The target is a PDZ domain of the human Na(+)/H(+) exchange regulatory cofactor NHE-RF3.

Target sequence (residues cited without a prefix): ECKLSKQEGQNYGFFLRIEKDTEGHLVRVVEKCSPAEKAGLQDGDRVLRINGVFVDKEEHMQVVDLVRKSGNSVTLLVLDGD

Starting antibody Fv (heavy chain H: and light chain L:, each numbered sequentially): VH: QVQLVQSGAEVKKPGASVKVSCKAFGYDFLFRFIHWVRQAPGQGLEWVGWISISSGATNYAQKFQGRVTMTRDTSISTAYMELSRLRSDDTAVYYCARLIDLMPAMDIWGQGTMVTVSS VL: DIQMTQSPSSVSASVGDRVTIACRASESIIEYLNWYQQRPGKAPQLLIYAASDLHSGVPSRFSGSGSGTDFTLTINSLQPEDFATYYCQQDDGYPWTFGGGTKLEIK

Co-folded model of the target and the binder:
């Protein structure tokens, strides 16, 4: 479980992607020293829950919107991409 | 309030180099990529590459590999793109841009810097 | 490289018309497509990201659709300020590539 906090106007410092041969909503391009890196997110992590809500099977843009609408903090439950 | 302000137009001879600056205002520069895109007169848009401001890591389109260098100075919130061994087909407006959160779409663009390469 | 093919290259239309612009990718890019508007002498401005999401401040007469390889930008009820050049751009793979542009001109 990763708890991300940022200041207003700051990015969390990662992208959410769907990839052709991989299921789920993946964390990609985690910026060094970002809120995402500080919270322990890693490239390839699969997002299962956002603020307790199961999202693994939801449409990708709905998942992106849930993170964006969470304001300056969000809790992600992730599965290590390994 | 959020904006990217670029350096002024440049006229260069073939074989020279040009360095374009892009100064960021109104957001935390450290936690965003800066992308560079160019547009030859009357032509479409062409991605040059990006720089991670926090790490300094870069990714260049293959066509520019070996001729482009992207750097940044975090103390003055400024990114730079240097293009060397200029030729006439490098004549273009060069833009810097930043991405929105979570998706790699360019939401804020600099005003553009015209670089003219002529003998 | 992922090639982006945009059509038509230009279109003439009147204020109030509905215009549709097509963009095709050489391989599936899922929904990783952005649309930009460029007025003469100005930098491009983001209209739509992720194929269909309207960027903040963009009028609702703009909409995007598509996934995979075929994408569409639609402008309902054209306004005078909409006469510009429109570009699609994929962000699925590097190098990021743009369509050739569609110039929308007043009839």
């Amino acid at each position: 479980e990763c708890k991300l906090s940022k200041q207003e106007g700051q990015n969390y410092g990662f992208f959410l992607r769907i990839e052709k041969d991989t299921e789920g909503h993946l964390v990609r391009v985690v910026e060094k020293c970002s809120p995402a890196e500080k919270a322990g997110l890693q490239d390839g992590d699969r997002v299962l829950r956002i603020n307790g809500v199961f999202v693994d099977k939801e449409e990708h843009m709905q998942v992106v919107d849930l993170v964006r609408k969470s304001g300056n903090s969000v809790t992600l439950l992730v599965l290590d991409g390994d | 309030q959020v904006q990217l302000v670029q350096s002024g137009a440049e006229v260069k001879k073939p074989g020279a180099s040009v360095k374009v600056s892009c100064k960021a205002f109104g957001y935390d520069f450290l936690f965003r990529f800066i992308h560079w895109v160019r547009q030859a007169p009357g032509q479409g848009l062409e991605w040059v590459g990006w720089i991670s401001i926090s790490s300094g890591a870069t990714n260049y389109a293959q066509k520019f590999q070996g001729r482009v260098t992207m750097t940044r100075d975090t103390s003055i919130s400024t990114a730079y793109m240097e293009l060397s061994r200029l030729r006439s087909d490098d004549t273009a407006v060069y833009y810097c841009a930043r991405l929105i959160d979570l998706m790699p779409a360019m939401d804020i663009w600099g005003q553009g810097t015209m670089v003219t390469v002529s003998s | 490289d992922i090639q982006m093919t945009q059509s038509p290259s230009s279109v003439s239309a009147s204020v109030g018309d509905r215009v549709t612009i097509a963009c095709r990718a050489s391989e599936s890019i899922i929904e990783y497509l952005n649309w930009y508007q460029q007025r003469p002498g100005k930098a491009p401005q983001l209209l739509i990201y992720a194929a269909s999401d309207l960027h903040s401040g963009v009028p609702s007469r703009f909409s995007g659709s598509g996934s995979g390889t075929d994408f569409t930008l639609t402008i309902n009820s054209l306004q005078p300020e909409d006469f510009a050049t429109y570009y699609c751009q994929q962000d699925d793979g590097y190098p990021w590539t743009f369509g050739g542009g569609t110039k929308l001109e007043i009839k």

Every structure and binding outcome described here is a computational prediction, not a measurement.

Trial 1, H:D101E/L:I30L, is disfavored by the calculation relative to the starting design, which remains the parent, or best design so far. In the parent, H:D101 in CDR-H3 rests against N11 and hydrogen-bonds to the Y12 backbone and, through its own backbone, to R68. L:I30 in CDR-L1 lies against I18 and E19. Both substitutions are conservative, yet the variant has no reliable modelled arrangement, so contacts cannot explain the result.

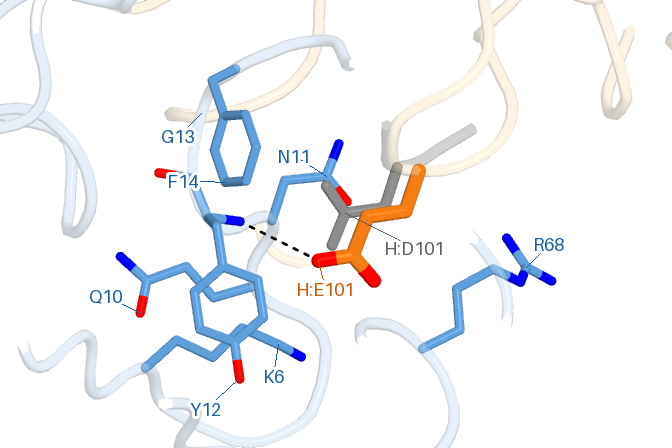
H:D101E near K6, N11, Y12 and R68, with the old side chain in gray, the new one in orange and target residues in blue. Dashes in these pictures mark polar contacts in a single prediction; the discussion ignores those that don't recur across predictions.

Trial 2 makes H:L99Q/L:D91Q and is predicted to destabilize the complex. H:L99 in CDR-H3 normally sits on F15, and L:D91 in CDR-L3 forms a salt bridge with R17. The variant's placement is uncertain, but glutamine plausibly suits neither site, being polar beside an aromatic ring and neutral beside a positive charge.

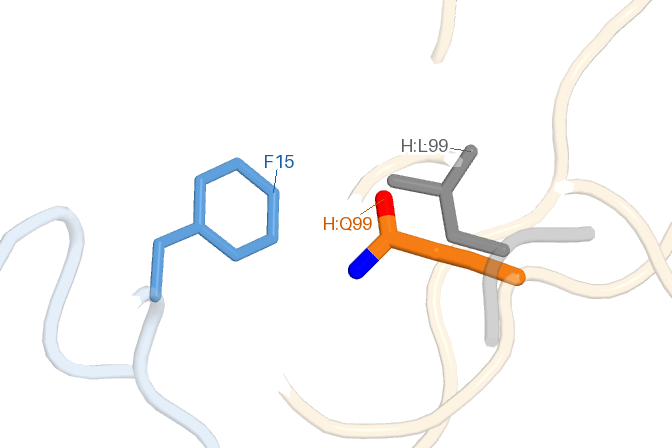
H:L99Q beside F15 of the target.

In trial 3, the calculation disfavors H:R32F/H:D101E. The parent's H:R32, in CDR-H1, hydrogen-bonds to N11 and the G9 backbone, which a phenylalanine side chain cannot do. Without a dependable model of the variant, that loss cannot be separated from the effect of lengthening H:D101.

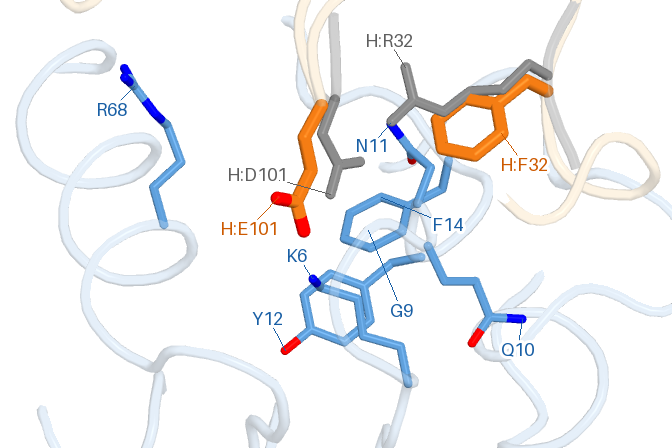
H:R32F and H:D101E with K6, G9, N11, Y12 and R68.

Trial 4, L:S28D/L:E31I in CDR-L1, is predicted to stabilize the complex and becomes the parent. L:S28 has no lasting contact, whereas L:D28 forms a salt bridge with K20. L:E31 lies near the similarly charged E59, whereas L:I31 merely grazes H60. Added attraction and relieved repulsion probably outweigh losses elsewhere, including the salt bridge from L:D91 to R17, though each substitution's share is unknown.

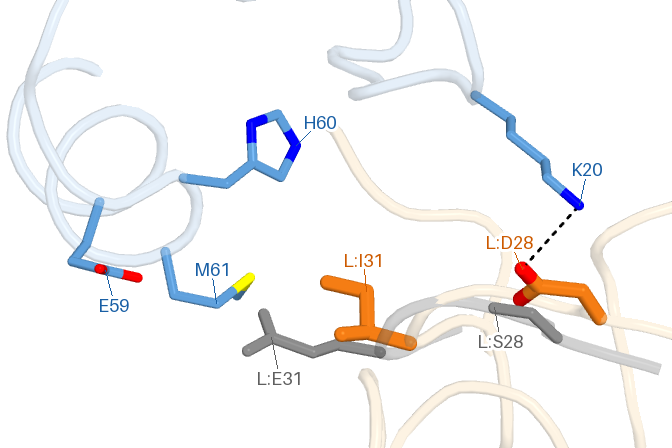
L:S28D and L:E31I with K20, E59, H60 and M61.

Trial 5 introduces H:S54A/L:D91G, which the calculation disfavors. H:S54 in CDR-H2 hydrogen-bonds to E31 and the K32 backbone. Alanine still touches E31 and bonds to it through the main chain, but has no hydroxyl. Light-chain position 91 only brushes R17 before and after. The cost may come from the missing hydroxyl, a loop loosened by glycine, or both.

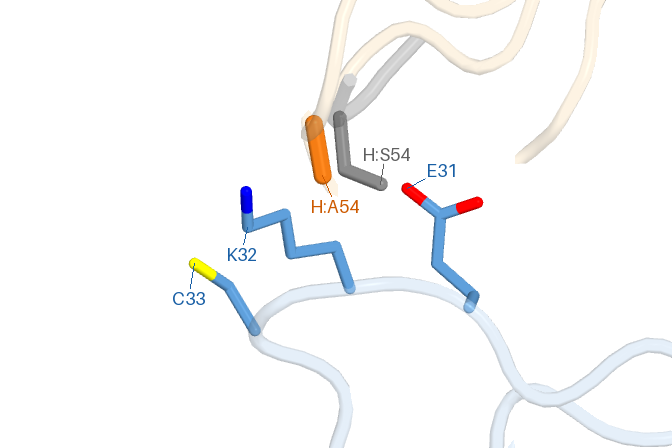
H:S54A beside E31, K32 and C33.

Trial 6, H:R32L/H:D101F, is predicted to destabilize the complex. H:L32 gives up the arginine's hydrogen bond and packing with N11. H:F101 settles against Y12, V67 and R68, but loses the aspartate's contact with N11 and its backbone bond to R68. Extra hydrophobic contact seems a poor exchange for polar interactions here.

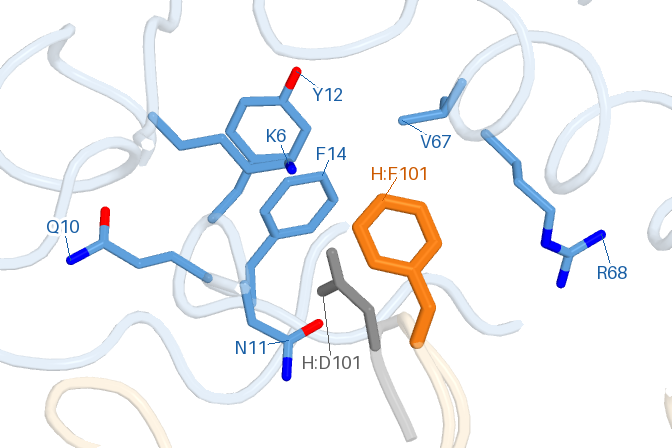
H:D101F among N11, Y12, F14, V67 and R68.

The calculation strongly disfavors trial 7, H:M103I/L:I30K. In the parent, H:M103 in CDR-H3 lies on the helix residues M61 and V64, and L:I30 meets I18 and E19. The variant cannot be placed with confidence. Branched isoleucine may fit the helix less well than flexible methionine, or lysine may replace a compact hydrophobic residue poorly.

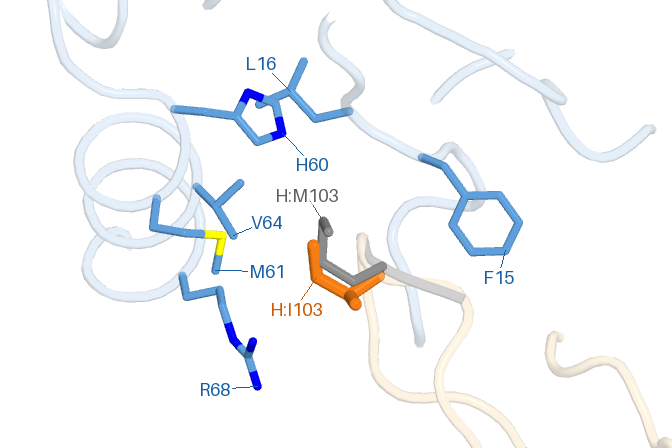
H:M103I near H60, M61 and V64.

Trial 8, H:F33I/H:D101E, is favored by the calculation, and both substitutions pass into the new parent. H:I33 in CDR-H1 keeps the contact with E31 but loses V29. The longer H:E101 leaves N11, gains a salt bridge with K6 and a hydrogen bond to the Y12 backbone, and retains the backbone bond to R68. Its reach is a plausible source of the gain, although the same substitution appears in the disfavored trials 1 and 3, so context must matter. Elsewhere, L:D28 loses its salt bridge with K20.

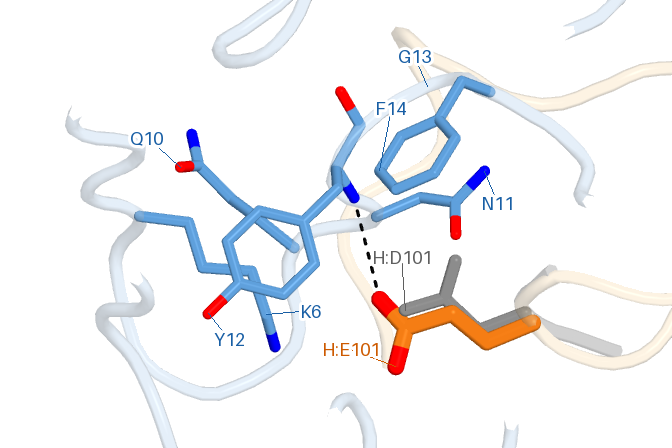
H:D101E with K6, N11, Y12 and F14.

Trial 9 makes H:R32G/L:D92W and is predicted to destabilize the complex greatly. The parent's H:R32 rests on N11, and L:D92 in CDR-L3 forms a salt bridge with R17. No trustworthy arrangement emerges for the variant. Removing the side chain beside N11 and replacing the acid with a bulky ring could each be costly.

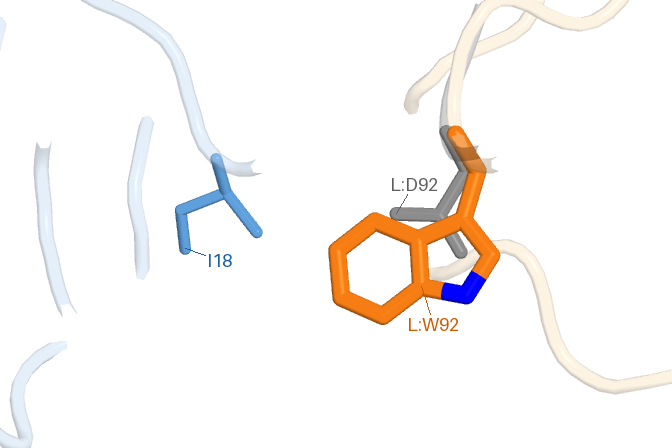
L:D92W near I18, with the old binder laid onto the new pose.

Trial 10, H:D28L/H:P104R, leaves predicted stability about unchanged, and the parent stays. In CDR-H1, H:L28 trades a hydrogen bond to Q10 for broader packing along Q7, G9 and Q10, keeping the backbone bond to G9. In CDR-H3, H:P104 only skims F15, while H:R104 lies against F15 and R17 but brings like charges together. The gains and penalties may cancel.

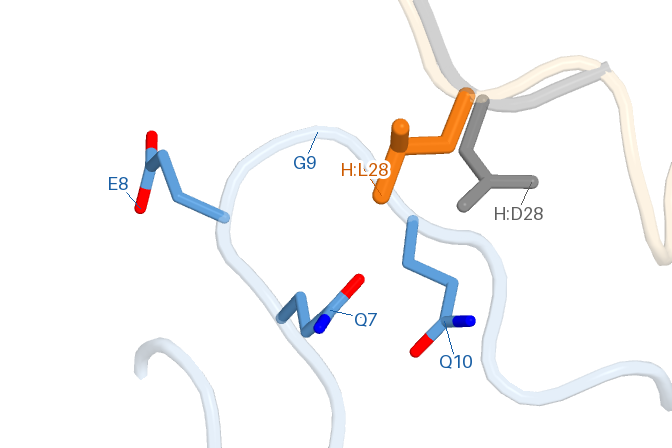
H:D28L alongside Q7, E8, G9 and Q10.

Trial 11, H:I33F/L:I30L, is slightly favored by the calculation and becomes the parent. The restored H:F33 spans F15, V29 and E31, where isoleucine reaches only E31. L:L30 keeps E19 and K20 but lets go of I18, and H:S54 loses its hydrogen bonds. The wider aromatic contact may account for the small gain. Notice that the parent now contains both substitutions from trial 1: a pair disfavored in the starting design is favored once L:S28D/L:E31I is present.

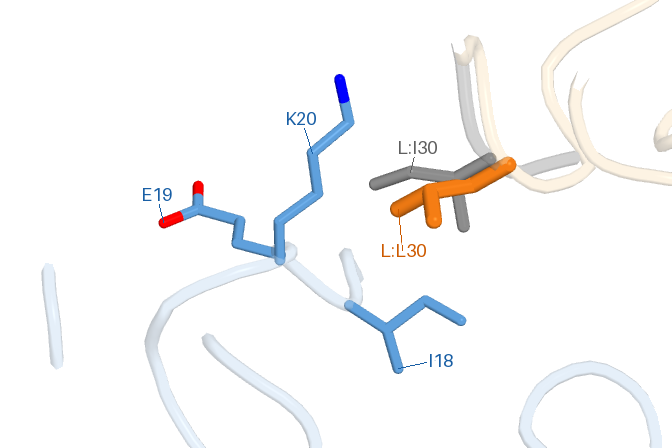
L:I30L beside I18, E19 and K20.

Trial 12, H:R32F/L:D53T, is neither favored nor disfavored by the calculation and is not kept. Phenylalanine leans on N11 as arginine does, and since this parent's H:R32 makes no hydrogen bond to the target, there may be little to lose. In CDR-L2, L:T53 preserves the contact with M61 and removes a negative charge near D65, without a net benefit for the pair.

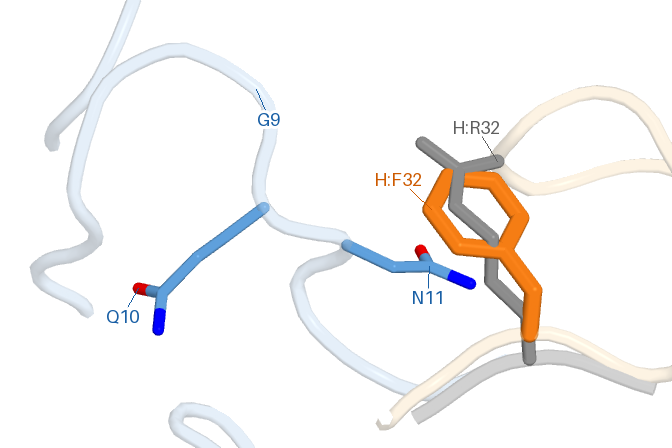
H:R32F near G9, Q10 and N11.

With H:R32F/H:I100G in trial 13, predicted stability hardly moves, and the parent is retained. H:F32 touches Q10 as well as N11. H:I100 in CDR-H3 only brushes F15 and R68, and glycine remains marginally in touch with F15, suggesting that this side chain adds little. H:E101 loses its bond to Y12, perhaps offset by a renewed bond from H:S54 to E31.

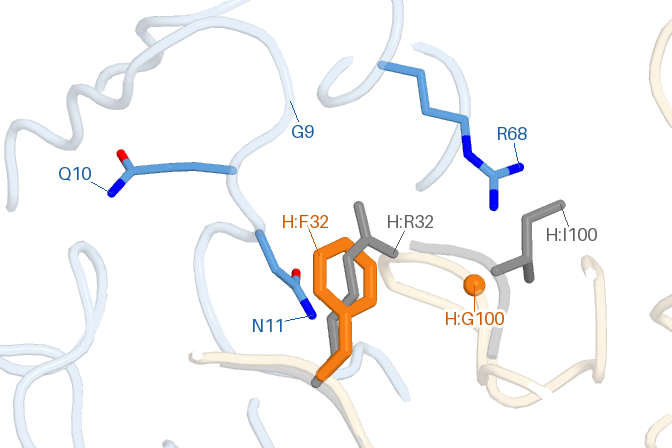
H:R32F and H:I100G with G9, Q10, N11 and R68.

Trial 14, H:R32F/L:D91G, is predicted to destabilize the complex slightly. The substituted positions keep their contacts, on N11 and faintly on R17, but H:P104 leaves F15 and L:D92 loses its backbone bond to R17. Because H:R32F is tolerated in trials 12 and 13, suspicion falls on the glycine, which may unsettle its neighbor in CDR-L3.

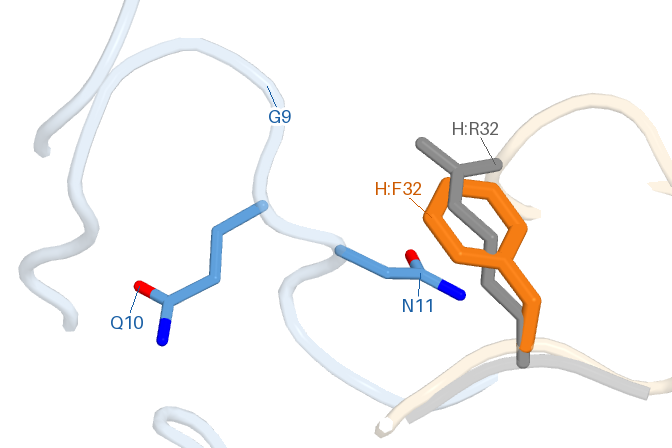
H:R32F beside the target loop residues G9, Q10 and N11.

Trial 15 makes H:F31T/L:L30K, which is strongly disfavored by the calculation. The parent's H:F31 in CDR-H1 covers C33, S34 and P35, a surface probably too broad for threonine, while L:L30 lies against E19 and K20. Lysine there could be repelled by K20, in trial 7 as well, but neither variant yields a reliable structure to check.

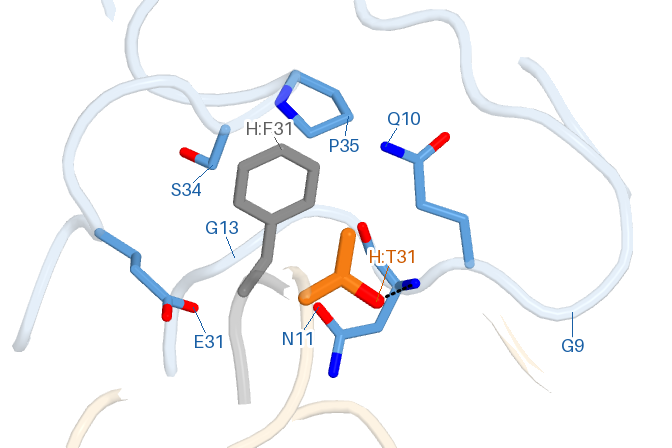
H:F31T with N11, S34 and P35.

A large destabilization of the complex is predicted for trial 16, H:D28H/H:S55L. Histidine keeps the backbone bond to G9 and the packing on Q10, but not the hydrogen bond to Q10. In CDR-H2, H:L55 reaches K32, where serine has no persistent contact. Trial 10 tolerates losing the Q10 bond, so these local changes explain little. The cause may be indirect, as H:F33 and H:P104 both come away from F15.

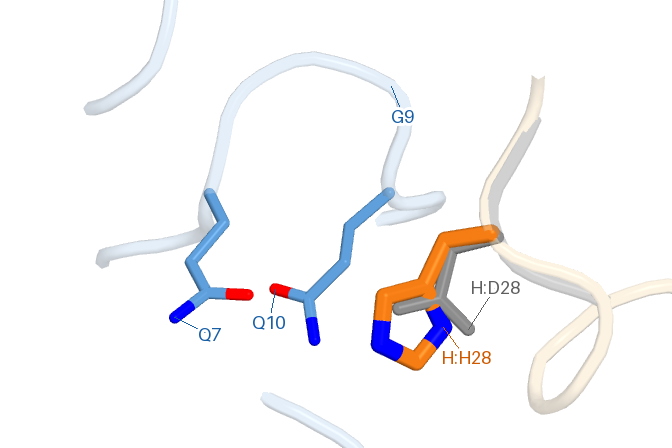
H:D28H near Q7, G9 and Q10.

Trial 17, H:Y27L/H:L102T, is heavily disfavored by the calculation. H:L102 in CDR-H3 nestles among F14, V64 and V67 while its backbone pairs with that of L16. Threonine preserves the pairing but no longer reaches V64, and probably underfills this hydrophobic site. H:Y27 has only a glancing contact with G9, which leucine loses, but neighboring CDR-H1 contacts also rearrange, so either substitution may contribute.

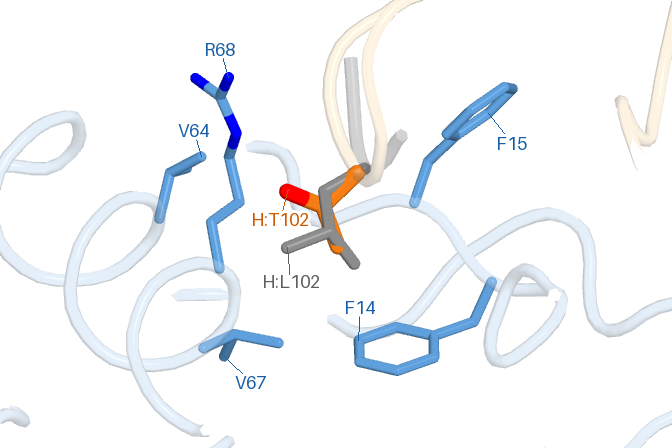
H:L102T among F14, F15, V64, V67 and R68.

Trial 18 introduces L:D28Y/L:L30S and is predicted to destabilize the complex markedly. Tyrosine still touches K20, but lacks the aspartate's complementary charge and loses the backbone hydrogen bond. Serine abandons the leucine's packing on E19 and K20 and scarcely reaches I18. Together they appear to loosen the hold of CDR-L1 on this target loop.

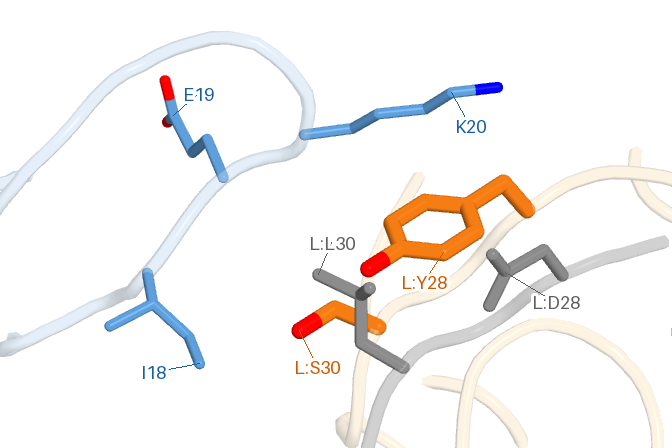
L:D28Y and L:L30S with I18, E19 and K20.

In trial 19, the calculation strongly disfavors H:I100G/H:M103E. H:G100 still skims F15, while H:E103 leaves the methionine's site on M61 and V64 to touch and hydrogen-bond to H60. H:L99 also loses F15, and H:E101 its bond to Y12. Since trial 13 tolerates H:I100G, the likelier cause is placing a charge where hydrophobic packing is needed.

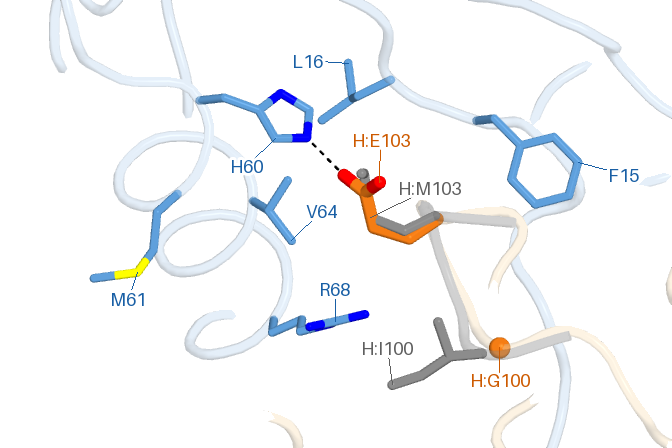
H:I100G and H:M103E with F15, H60, M61, V64 and R68.

The best design overall is the parent established in trial 11. It differs from the start by H:D101E/L:S28D/L:I30L/L:E31I, is strongly favored over it by the calculation, and has a confidently predicted interface.

Final sequence: VH: QVQLVQSGAEVKKPGASVKVSCKAFGYDFLFRFIHWVRQAPGQGLEWVGWISISSGATNYAQKFQGRVTMTRDTSISTAYMELSRLRSDDTAVYYCARLIELMPAMDIWGQGTMVTVSS VL: DIQMTQSPSSVSASVGDRVTIACRASEDILIYLNWYQQRPGKAPQLLIYAASDLHSGVPSRFSGSGSGTDFTLTINSLQPEDFATYYCQQDDGYPWTFGGGTKLEIK

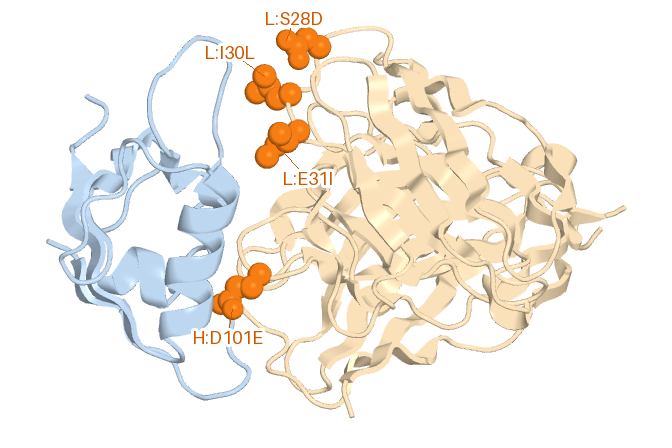
The whole final complex, with the target in pale blue, the binder in pale orange and the side chains that differ from the start as orange spheres.

The predictions favor a hydrophobic center built on CDR-H3: H:L102 among F14, V64 and V67 with its backbone paired to L16, a flexible nonpolar H:M103 on M61 and V64, and H:L99 and H:P104 against F15. Aromatic rings extend this center, with H:F31 over C33 to P35 and H:F33 across F15, V29 and E31, although isoleucine is workable at the latter position.

Around the center, the predictions favor acids facing the target's basic residues: H:E101 at K6, L:D92 at R17 and L:D28 near K20. They also favor an aliphatic side chain at light-chain position 30 and an uncharged one at light-chain position 31, near E59. In the final background, H:R32 can give way to phenylalanine, together with glycine in place of H:I100, at little predicted cost.

The changes to avoid are polar or charged residues in the hydrophobic center, lysine or serine in place of L:L30, glycine in place of L:D91, and loss of the acid facing R17. Because every trial pairs two substitutions, these preferences are inferences, and each is best tested again whenever the surrounding sequence changes.